# Nanobody variants against an archaeal RelE/StbE family toxin

The target is a type II toxin-antitoxin system mRNA interferase toxin of the RelE/StbE family, from Archaea.

Target sequence: MSFKILLHPKAKEFLEKVDNESKRRFKNKIKELTHHPNKGKRLKYSNFWSLRVGDYRVIYEIDEEKKRVIILFIGHRKSVYDDFSKLF

Starting nanobody, numbered sequentially: QVQLVESGGGLVQAGGSLRLSCAASGSISGFLIMGWYRQAPGKQREVVATSIGDDNISYADSVKGRFTISRDNDKNTVDLQMNNLKPEDTADYYCRAVSAKSFSDQKEYWGQGTQVTVSS

This is the structural model for those sequences.
């Protein structure tokens, strides 16, 4: 079973700003969600998830109906959840 | 309909403590986000503390080490324990909750506020 990975513009913007080594590391970790969408930790009371990549977190949403993983936001663990909460 | 009701505000001497409580009423299974905000006269509203899911907590730098947010997800309450209060903590304190199953399916709620006054 395979999920399609979609990048929200904010996540794409983040990846475009990091160095090539970091970009490759994030992309490899995100690619794991293609076959293992539940690899991250679920944010309780939602369909949002958080995937650890070193000191960073990748916030994503799983759409089971359409078999999609939507990468919404990437940020440092100390600020990512607060910054994510401001999008609401 | 969901309503948030704050309680626990009041007048306290500097160095003292208060505990704010926010209770959500209505038929709801829980919130992705619960948090506390404050607004002093003539200032912009600022975040004090947020809890996202069960265990992702953040604090404003000005309150770290003095304030503690806690949630009771069974009762849909969020509390703010405020210790070592300072006059600059004087503000109206507001509870915020967000119900969000997905990015496109979300609702935001605010309480009416509770006043905290810290005298020197």
């Amino acid at each position: 079973m395979s999920f399609k990975i979609l990048l929200h513009p904010k996540a794409k913007e983040f990846l475009e700003k990091v160095d090539n080594e970091s970009k490759r590391r994030f992309k490899n970790k995100i690619k794991e969600l293609t076959h293992h969408p539940n690899k991250g930790k679920r944010l309780k009371y939602s369909n949002f998830w958080s995937l650890r990549v070193g000191d960073y977190r990748v916030i994503y949403e799983i759409d089971e109906e359409k078999k999609r993983v939507i990468i919404l936001f990437i940020g440092h663990r100390k600020s990512v959840y607060d910054d994510f909460s401001k999008l609401f | 309909q969901v309503q948030l009701v704050e309680s626990g505000g009041g007048l306290v001497q500097a160095g003292g403590s208060l505990r704010l409580s926010c209770a959500a009423s209505g038929s709801i299974s829980g919130f992705l986000i619960m948090g506390w905000y404050r607004q002093a006269p003539g200032k912009q509203r600022e975040v004090v503390a947020t809890s996202i899911g069960d265990d992702n907590i953040s604090y404003a730098d000005s309150v770290k080490g003095r304030f503690t947010i806690s949630r009771d997800n069974d009762k849909n309450t969020v509390d703010l324990q405020m210790n070592n209060l300072k006059p600059e903590d004087t503000a109206d304190y507001y509870c915020r909750a967000v119900s969000a199953k997905s990015f496109s399916d979300q609702k935001e709620y605010w309480g009416q506020g509770t006043q905290v006054t810290v005298s020197s």

All structures and binding outcomes here come from computer prediction, and none has been measured in an experiment.

## p.Gln106Ser

With p.Gln106Ser in CDR3, the nanobody is predicted to bind more tightly than the starting design, and this variant becomes the incumbent. Both glutamine and serine rest against the target's Phe88. Elsewhere, the backbone of the binder's Phe103 gains a hydrogen bond to the target's Glu61. The shorter side chain may let the loop settle more comfortably.

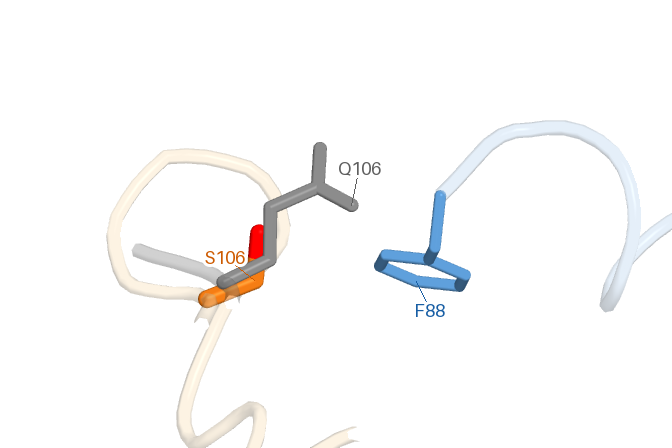
The p.Gln106Ser change beside the target's Phe88, with the old side chain in gray, the new one in orange and target residues in blue. Here and below, any dashes link polar atoms that lie close in one sampled model; only those that persist from model to model count as bonds in the text.

## p.Ser29Trp

The CDR1 change p.Ser29Trp leaves predicted binding about where it was, so the incumbent stays. Serine only grazes the target's Tyr45, and tryptophan finds no lasting contact. A large ring offers little unless it has a surface to lie against.

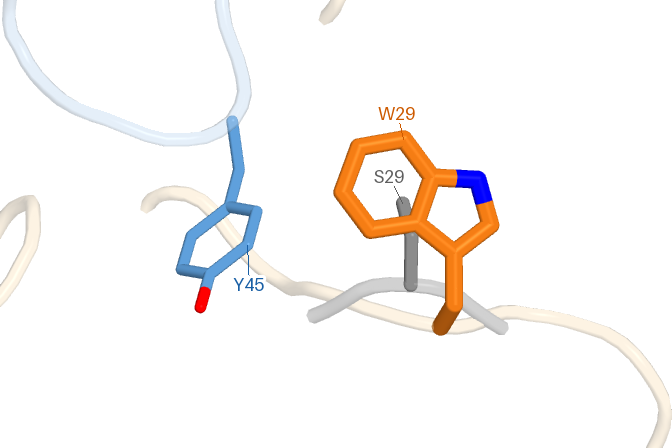
The p.Ser29Trp change with the target's Tyr45.

## p.Ser58Asp

In CDR2, p.Ser58Asp is predicted to bind more weakly and is dropped. Serine brushes the target's Asp82, whereas aspartate forms a hydrogen bond to that residue's backbone. The bond comes with a negative charge beside an acidic residue, and repulsion may outweigh the gain.

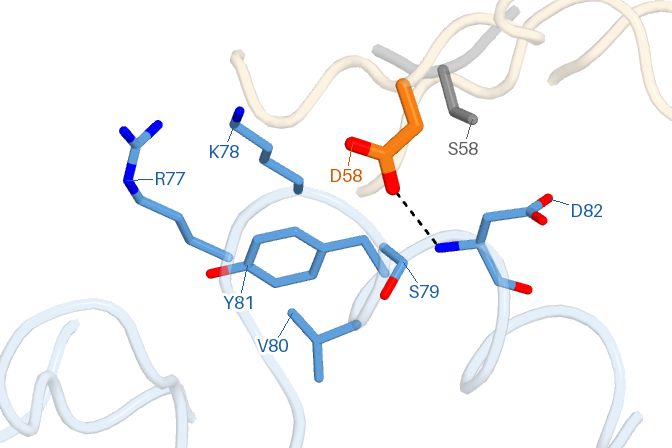
The p.Ser58Asp change with the target's stretch from Arg77 to Asp82.

## p.Arg96Tyr

Weaker binding is predicted for p.Arg96Tyr in CDR3, and arginine is kept. Arginine makes hydrogen bonds to the backbone of the target's Ser85 and Phe88, while tyrosine merely skims Phe88. The binder's Ser58 now packs against the target's Asp82, but this apparently cannot replace a long, flexible donor that reaches backbone oxygens.

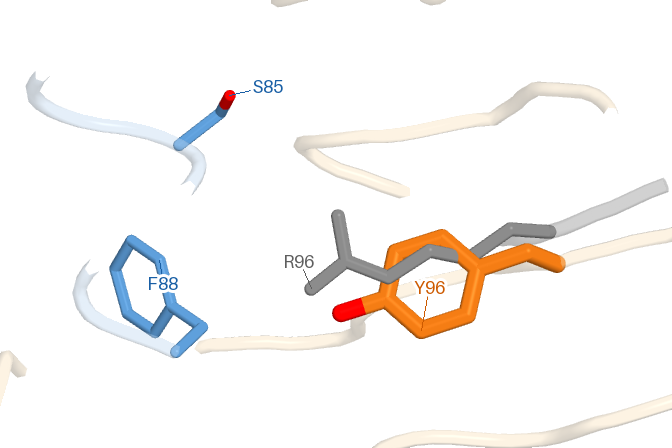
The p.Arg96Tyr change with the target's Ser85 and Phe88.

## p.Ile33His

The variant carrying p.Ile33His in CDR1 is predicted to bind far more weakly and is discarded. Isoleucine lies against the target's Ser85 and Phe88, but histidine keeps only Ser85. The binder's Arg96 also loses its hydrogen bond to the Phe88 backbone. A flat, polar ring seems a poor substitute for a branched hydrocarbon beside this aromatic residue.

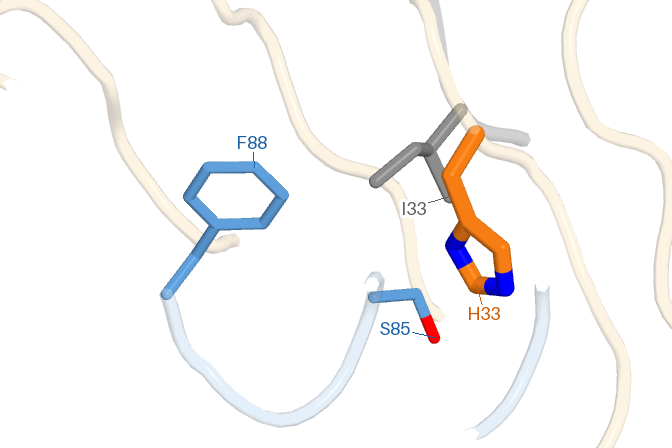
The p.Ile33His change with the target's Ser85 and Phe88.

## p.Asp54Glu

Predicted binding is essentially unchanged by p.Asp54Glu in CDR2, and the incumbent stands. Either acid packs against the target's Lys44 and forms a salt bridge with it. Lysine is flexible and can probably accommodate the extra methylene group.

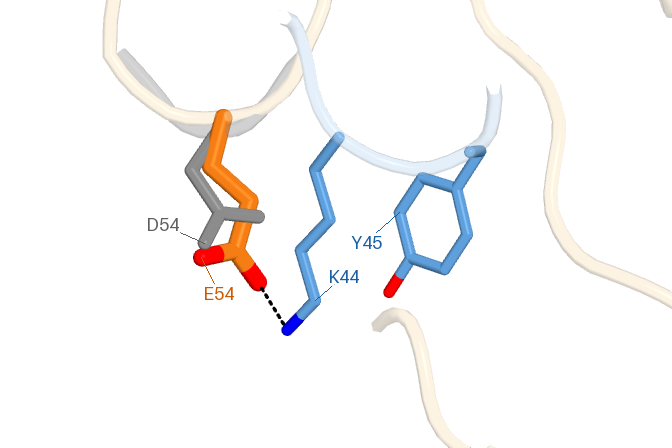
The p.Asp54Glu change with the target's Lys44 and Tyr45.

## p.Ser106Asp

Back in CDR3, p.Ser106Asp is predicted to bind more weakly, so serine remains. Aspartate touches the target's Phe88 just as serine does, and the contacts alone do not explain the decline. One possibility is that a charged group is costly to shield from water beside a nonpolar ring.

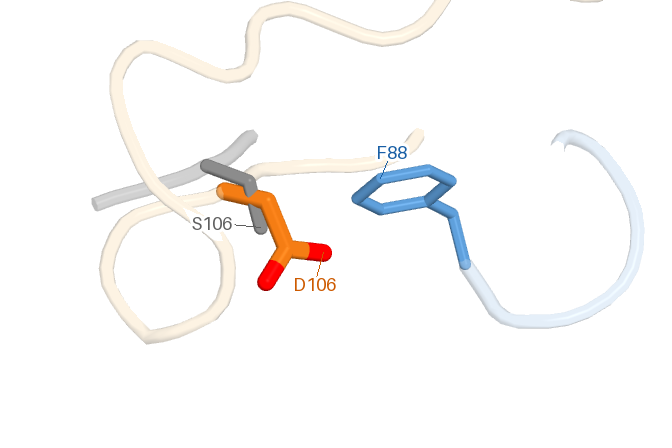
The p.Ser106Asp change with the target's Phe88.

## p.Arg96Met

The CDR3 variant p.Arg96Met is expected to bind more weakly than the incumbent and is set aside. Methionine holds no stable contact with the target, so the backbone hydrogen bonds to Ser85 and Phe88 disappear. The binder's framework residue Asn73 also loses a hydrogen bond to the target's Tyr45. Taken with the tyrosine variant, this suggests that bulk or length cannot stand in for arginine's charged, hydrogen-bonding tip.

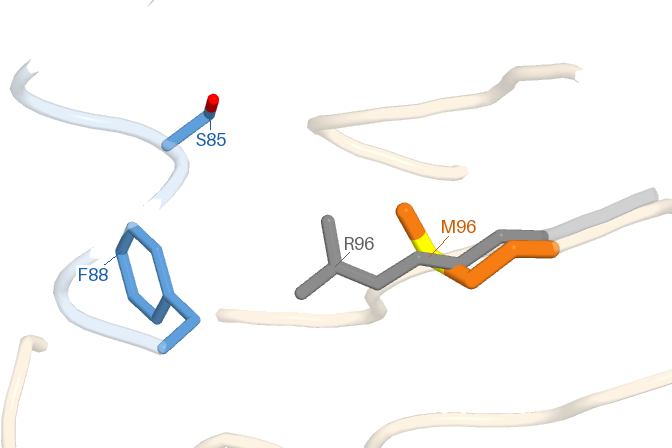
The p.Arg96Met change with the target's Ser85 and Phe88.

## p.Asp54Tyr

With p.Asp54Tyr in CDR2, binding is predicted to be about as tight as before, and the change is not adopted. Tyrosine gives up the salt bridge to the target's Lys44 but still packs against it. An exposed salt bridge may be worth little, or a ring lying along the lysine's hydrocarbon stem may compensate.

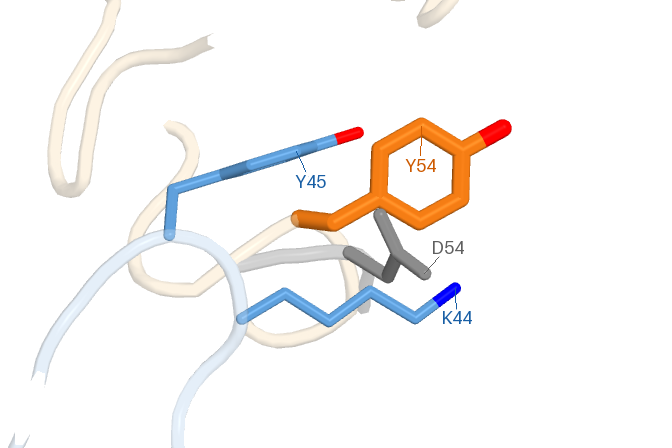
The p.Asp54Tyr change with the target's Lys44 and Tyr45.

## p.Ser58Thr

The CDR2 change p.Ser58Thr makes no clear difference to predicted binding, and serine stays. Threonine, like serine, has only a glancing contact with the target's Asp82. Its similar size to aspartate supports the idea that charge was the trouble with that earlier change.

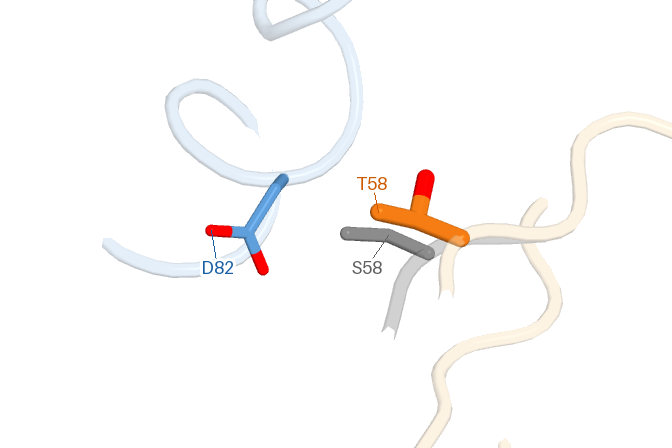
The p.Ser58Thr change with the target's Asp82.

## p.Asn56Asp

For p.Asn56Asp in CDR2, the prediction is weaker binding, and the incumbent holds. Aspartate keeps asparagine's packing against the target's Tyr81 and adds a salt bridge to Lys41, while the binder's Val47 comes to rest on the target's Asp82. However, the binder's Asn73 and Arg96 lose their hydrogen bonds to the target's Tyr45 and Phe88 backbone, respectively. The new charge pair may pull the nanobody into a less favorable position.

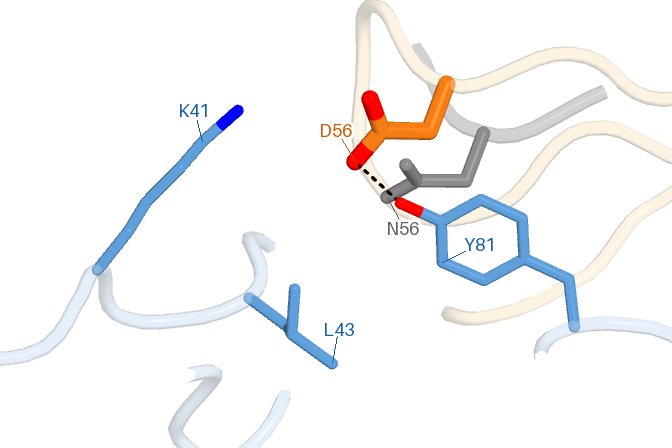
The p.Asn56Asp change with the target's Lys41, Leu43 and Tyr81.

## p.Phe103Val

In CDR3, p.Phe103Val is predicted to bind about as tightly as the incumbent and is not carried forward. Phenylalanine packs against the target's Phe48, Leu87 and Phe88, and its backbone bonds to Glu61. Valine keeps only Phe48 from this set and picks up Leu72. Meanwhile the binder's Leu32 and Ile52 both reach the target's Phe84, so the hydrophobic surfaces appear to repack around the smaller residue.

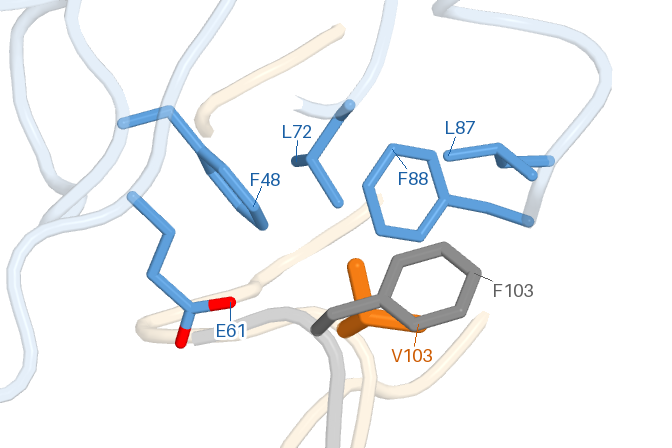
The p.Phe103Val change with the target's Phe48, Glu61, Leu72, Leu87 and Phe88.

## p.Phe103Gly

At the same CDR3 position, p.Phe103Gly is predicted to bind far more weakly and is rejected. The nanobody cannot be placed on the target with confidence, so no new contacts can be described. Glycine removes the side chain that meets the target's Phe48, Leu87 and Phe88, and may also loosen the loop. Since valine is tolerated, the need seems to be for some hydrophobic bulk, aromatic or otherwise.

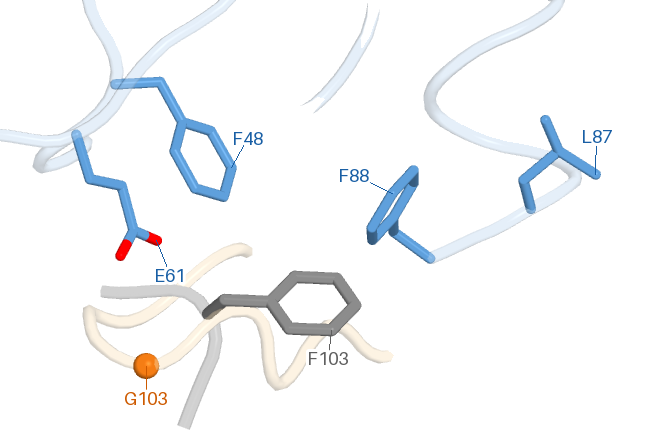
The p.Phe103Gly change with the target's Phe48, Glu61, Leu87 and Phe88.

## p.Gly30Phe

Predicted binding holds level with p.Gly30Phe in CDR1, leaving the incumbent in place. Glycine scarcely meets the target's Tyr45, whereas phenylalanine packs against it, and the binder's Phe103 gains contact with the target's His8. Why the added contacts bring no benefit is unclear, though losing glycine's backbone freedom could offset them.

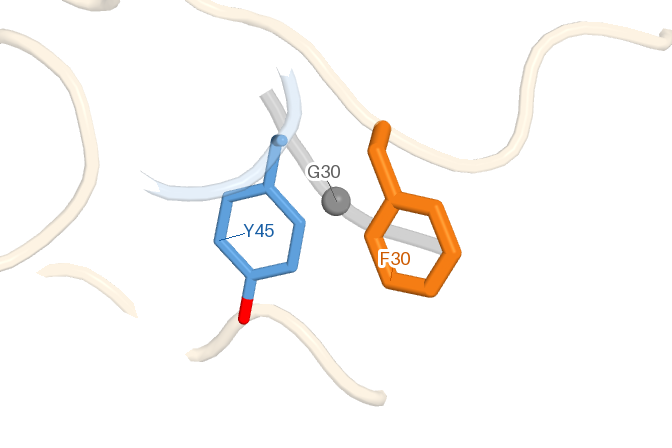
The p.Gly30Phe change with the target's Tyr45.

## p.Ser106Leu

Much weaker binding is predicted for p.Ser106Leu in CDR3, so serine is retained. Leucine touches the target's Phe48 as well as Phe88, but the binder's Arg96 loses its hydrogen bond to the Phe88 backbone. The extra bulk may crowd that arrangement. With serine ahead of glutamine, aspartate and leucine, this position appears to suit a small, uncharged residue.

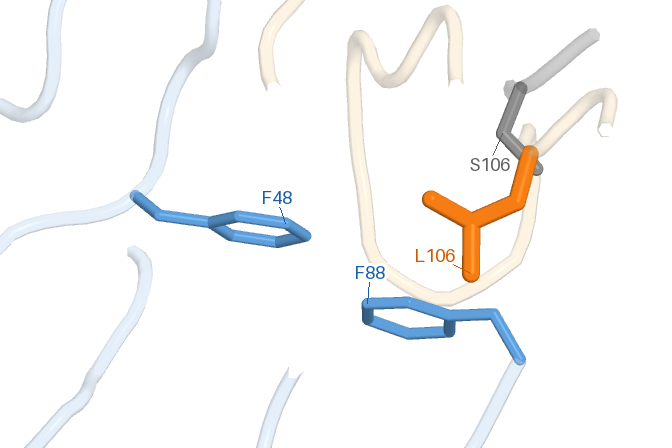
The p.Ser106Leu change with the target's Phe48 and Phe88.

## p.Phe31Tyr

The CDR1 variant p.Phe31Tyr is predicted to bind much as the incumbent does and is not kept. Either ring sits at the fringe of the target's Tyr45, and the added hydroxyl finds no evident partner on the target.

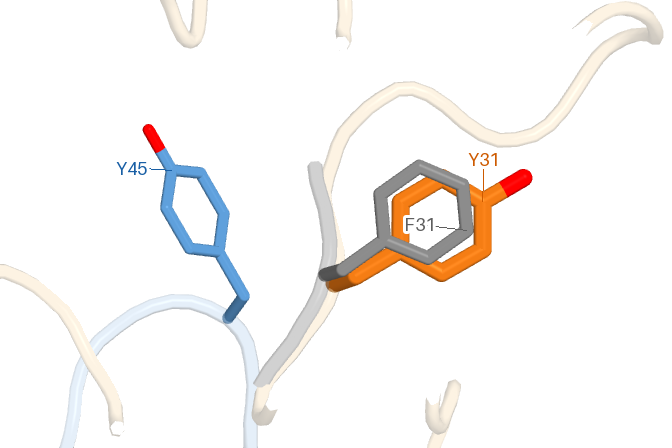
The p.Phe31Tyr change with the target's Tyr45.

## p.Ile52Val

With p.Ile52Val in CDR2, binding is predicted to be tighter, and this variant becomes the incumbent, retaining Ser106. Isoleucine packs against the target's Tyr81 and Ser85, while valine keeps only Tyr81. Losing a contact does not itself explain the gain, but trimming a methyl group may ease the fit against the target's helix.

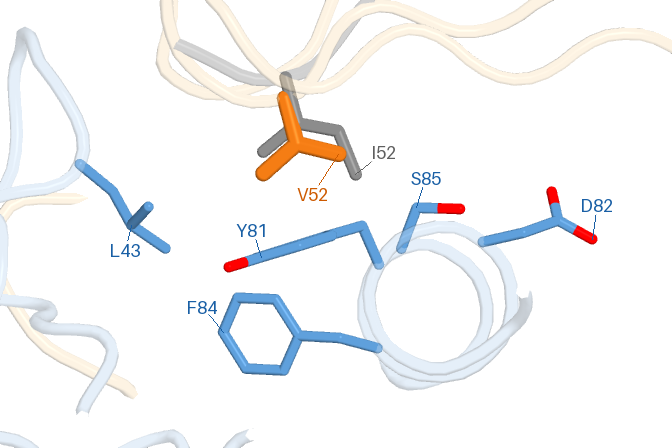
The p.Ile52Val change with the target's Leu43, Tyr81, Asp82, Phe84 and Ser85.

## p.Asp54Phe

The CDR2 change p.Asp54Phe neither tightens nor weakens predicted binding appreciably, so aspartate stays. Phenylalanine exchanges the salt bridge with the target's Lys44 for packing against the same residue. Aspartate, glutamate, tyrosine and phenylalanine all fare alike, which suggests that this position needs no particular charge.

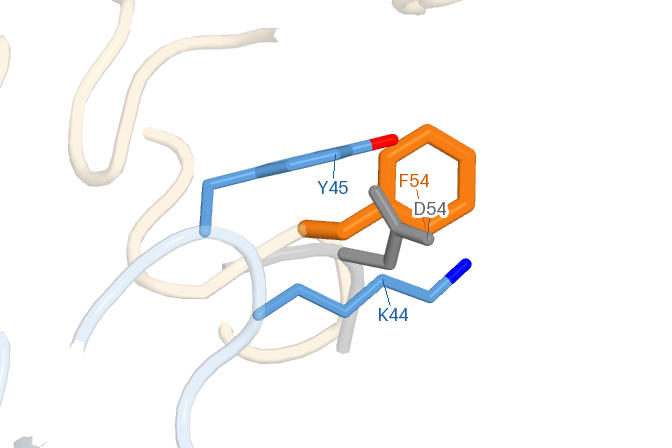
The p.Asp54Phe change with the target's Lys44 and Tyr45.

## p.Leu32Phe

In CDR1, p.Leu32Phe is predicted to bind more tightly and takes over as the incumbent. Leucine packs against the target's Ser46, Phe48 and Phe88, and phenylalanine extends this to Leu43 and Phe84. The larger ring probably fills this mostly hydrophobic patch more completely.

Elsewhere, the binder's Thr50 gains a hydrogen bond to the target's Asp82, and the binder's Asp54 and Ala100 pack against the target's Lys44 and Phe48, respectively. The binder's Lys101 loses its backbone-to-backbone pairing with the target's Asn47, though it still forms a hydrogen bond to that residue.

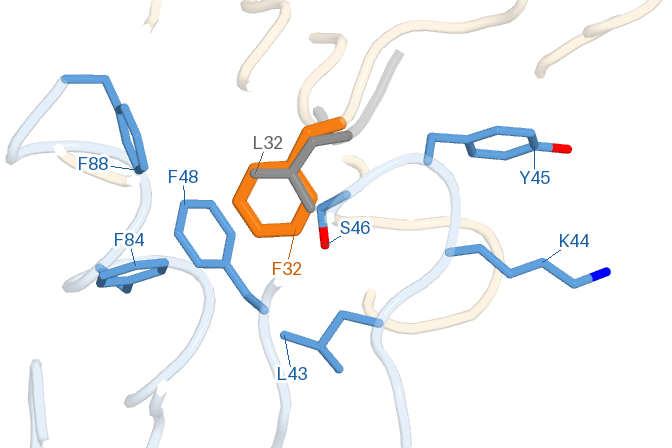
The p.Leu32Phe change with the target's Leu43 to Ser46, Phe48, Phe84 and Phe88.

## The resulting design

The best design overall is p.Leu32Phe + p.Ile52Val + p.Gln106Ser. It is predicted to bind far more tightly than the starting nanobody, and its interface is modelled with confidence.

Final sequence: QVQLVESGGGLVQAGGSLRLSCAASGSISGFFIMGWYRQAPGKQREVVATSVGDDNISYADSVKGRFTISRDNDKNTVDLQMNNLKPEDTADYYCRAVSAKSFSDSKEYWGQGTQVTVSS

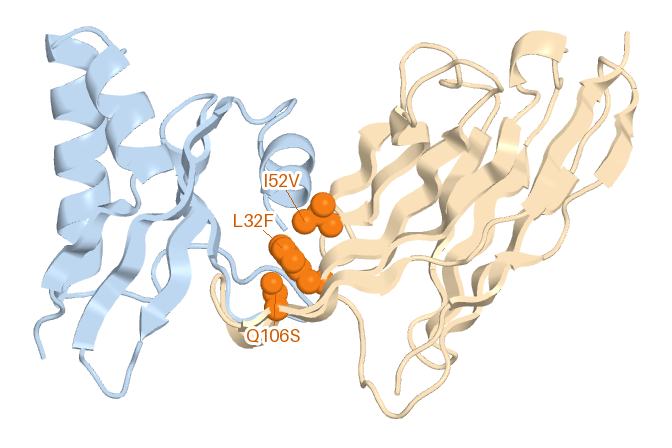
The whole final complex, with the target in pale blue, the binder in pale orange and the side chains that differ from the start as orange spheres.

## What this target wants from a binder

The predictions favor close hydrophobic packing on the target's patch around Phe48, Phe84, Leu87 and Phe88. On the binder, that means phenylalanine at position 32, isoleucine over histidine at 33, and a hydrophobic side chain at 103, where valine serves about as well as phenylalanine but glycine does not.

They also favor the binder's Arg96, which bonds to the backbone of the target's Ser85 and Phe88. Every variant seen to lose its bond to Phe88 is predicted to bind more weakly, whether the change is at position 96 or elsewhere. Smaller residues do better at binder position 106, with neutral serine against the target's Phe88, and at 52, with valine against the target's Tyr81.

The binder's edge is more permissive. Position 54 accepts acidic or aromatic side chains beside the target's Lys44, and the aromatic changes at 29, 30 and 31, near the target's Tyr45, bring no predicted gain.

The changes to avoid are aspartate at binder positions 56, 58 and 106, bulk at 106, and replacements that remove the donor groups of Arg96. In these predictions, a new salt bridge, hydrogen bond or packing contact is no guarantee of tighter binding, especially when it disturbs the hold on the target's Phe88.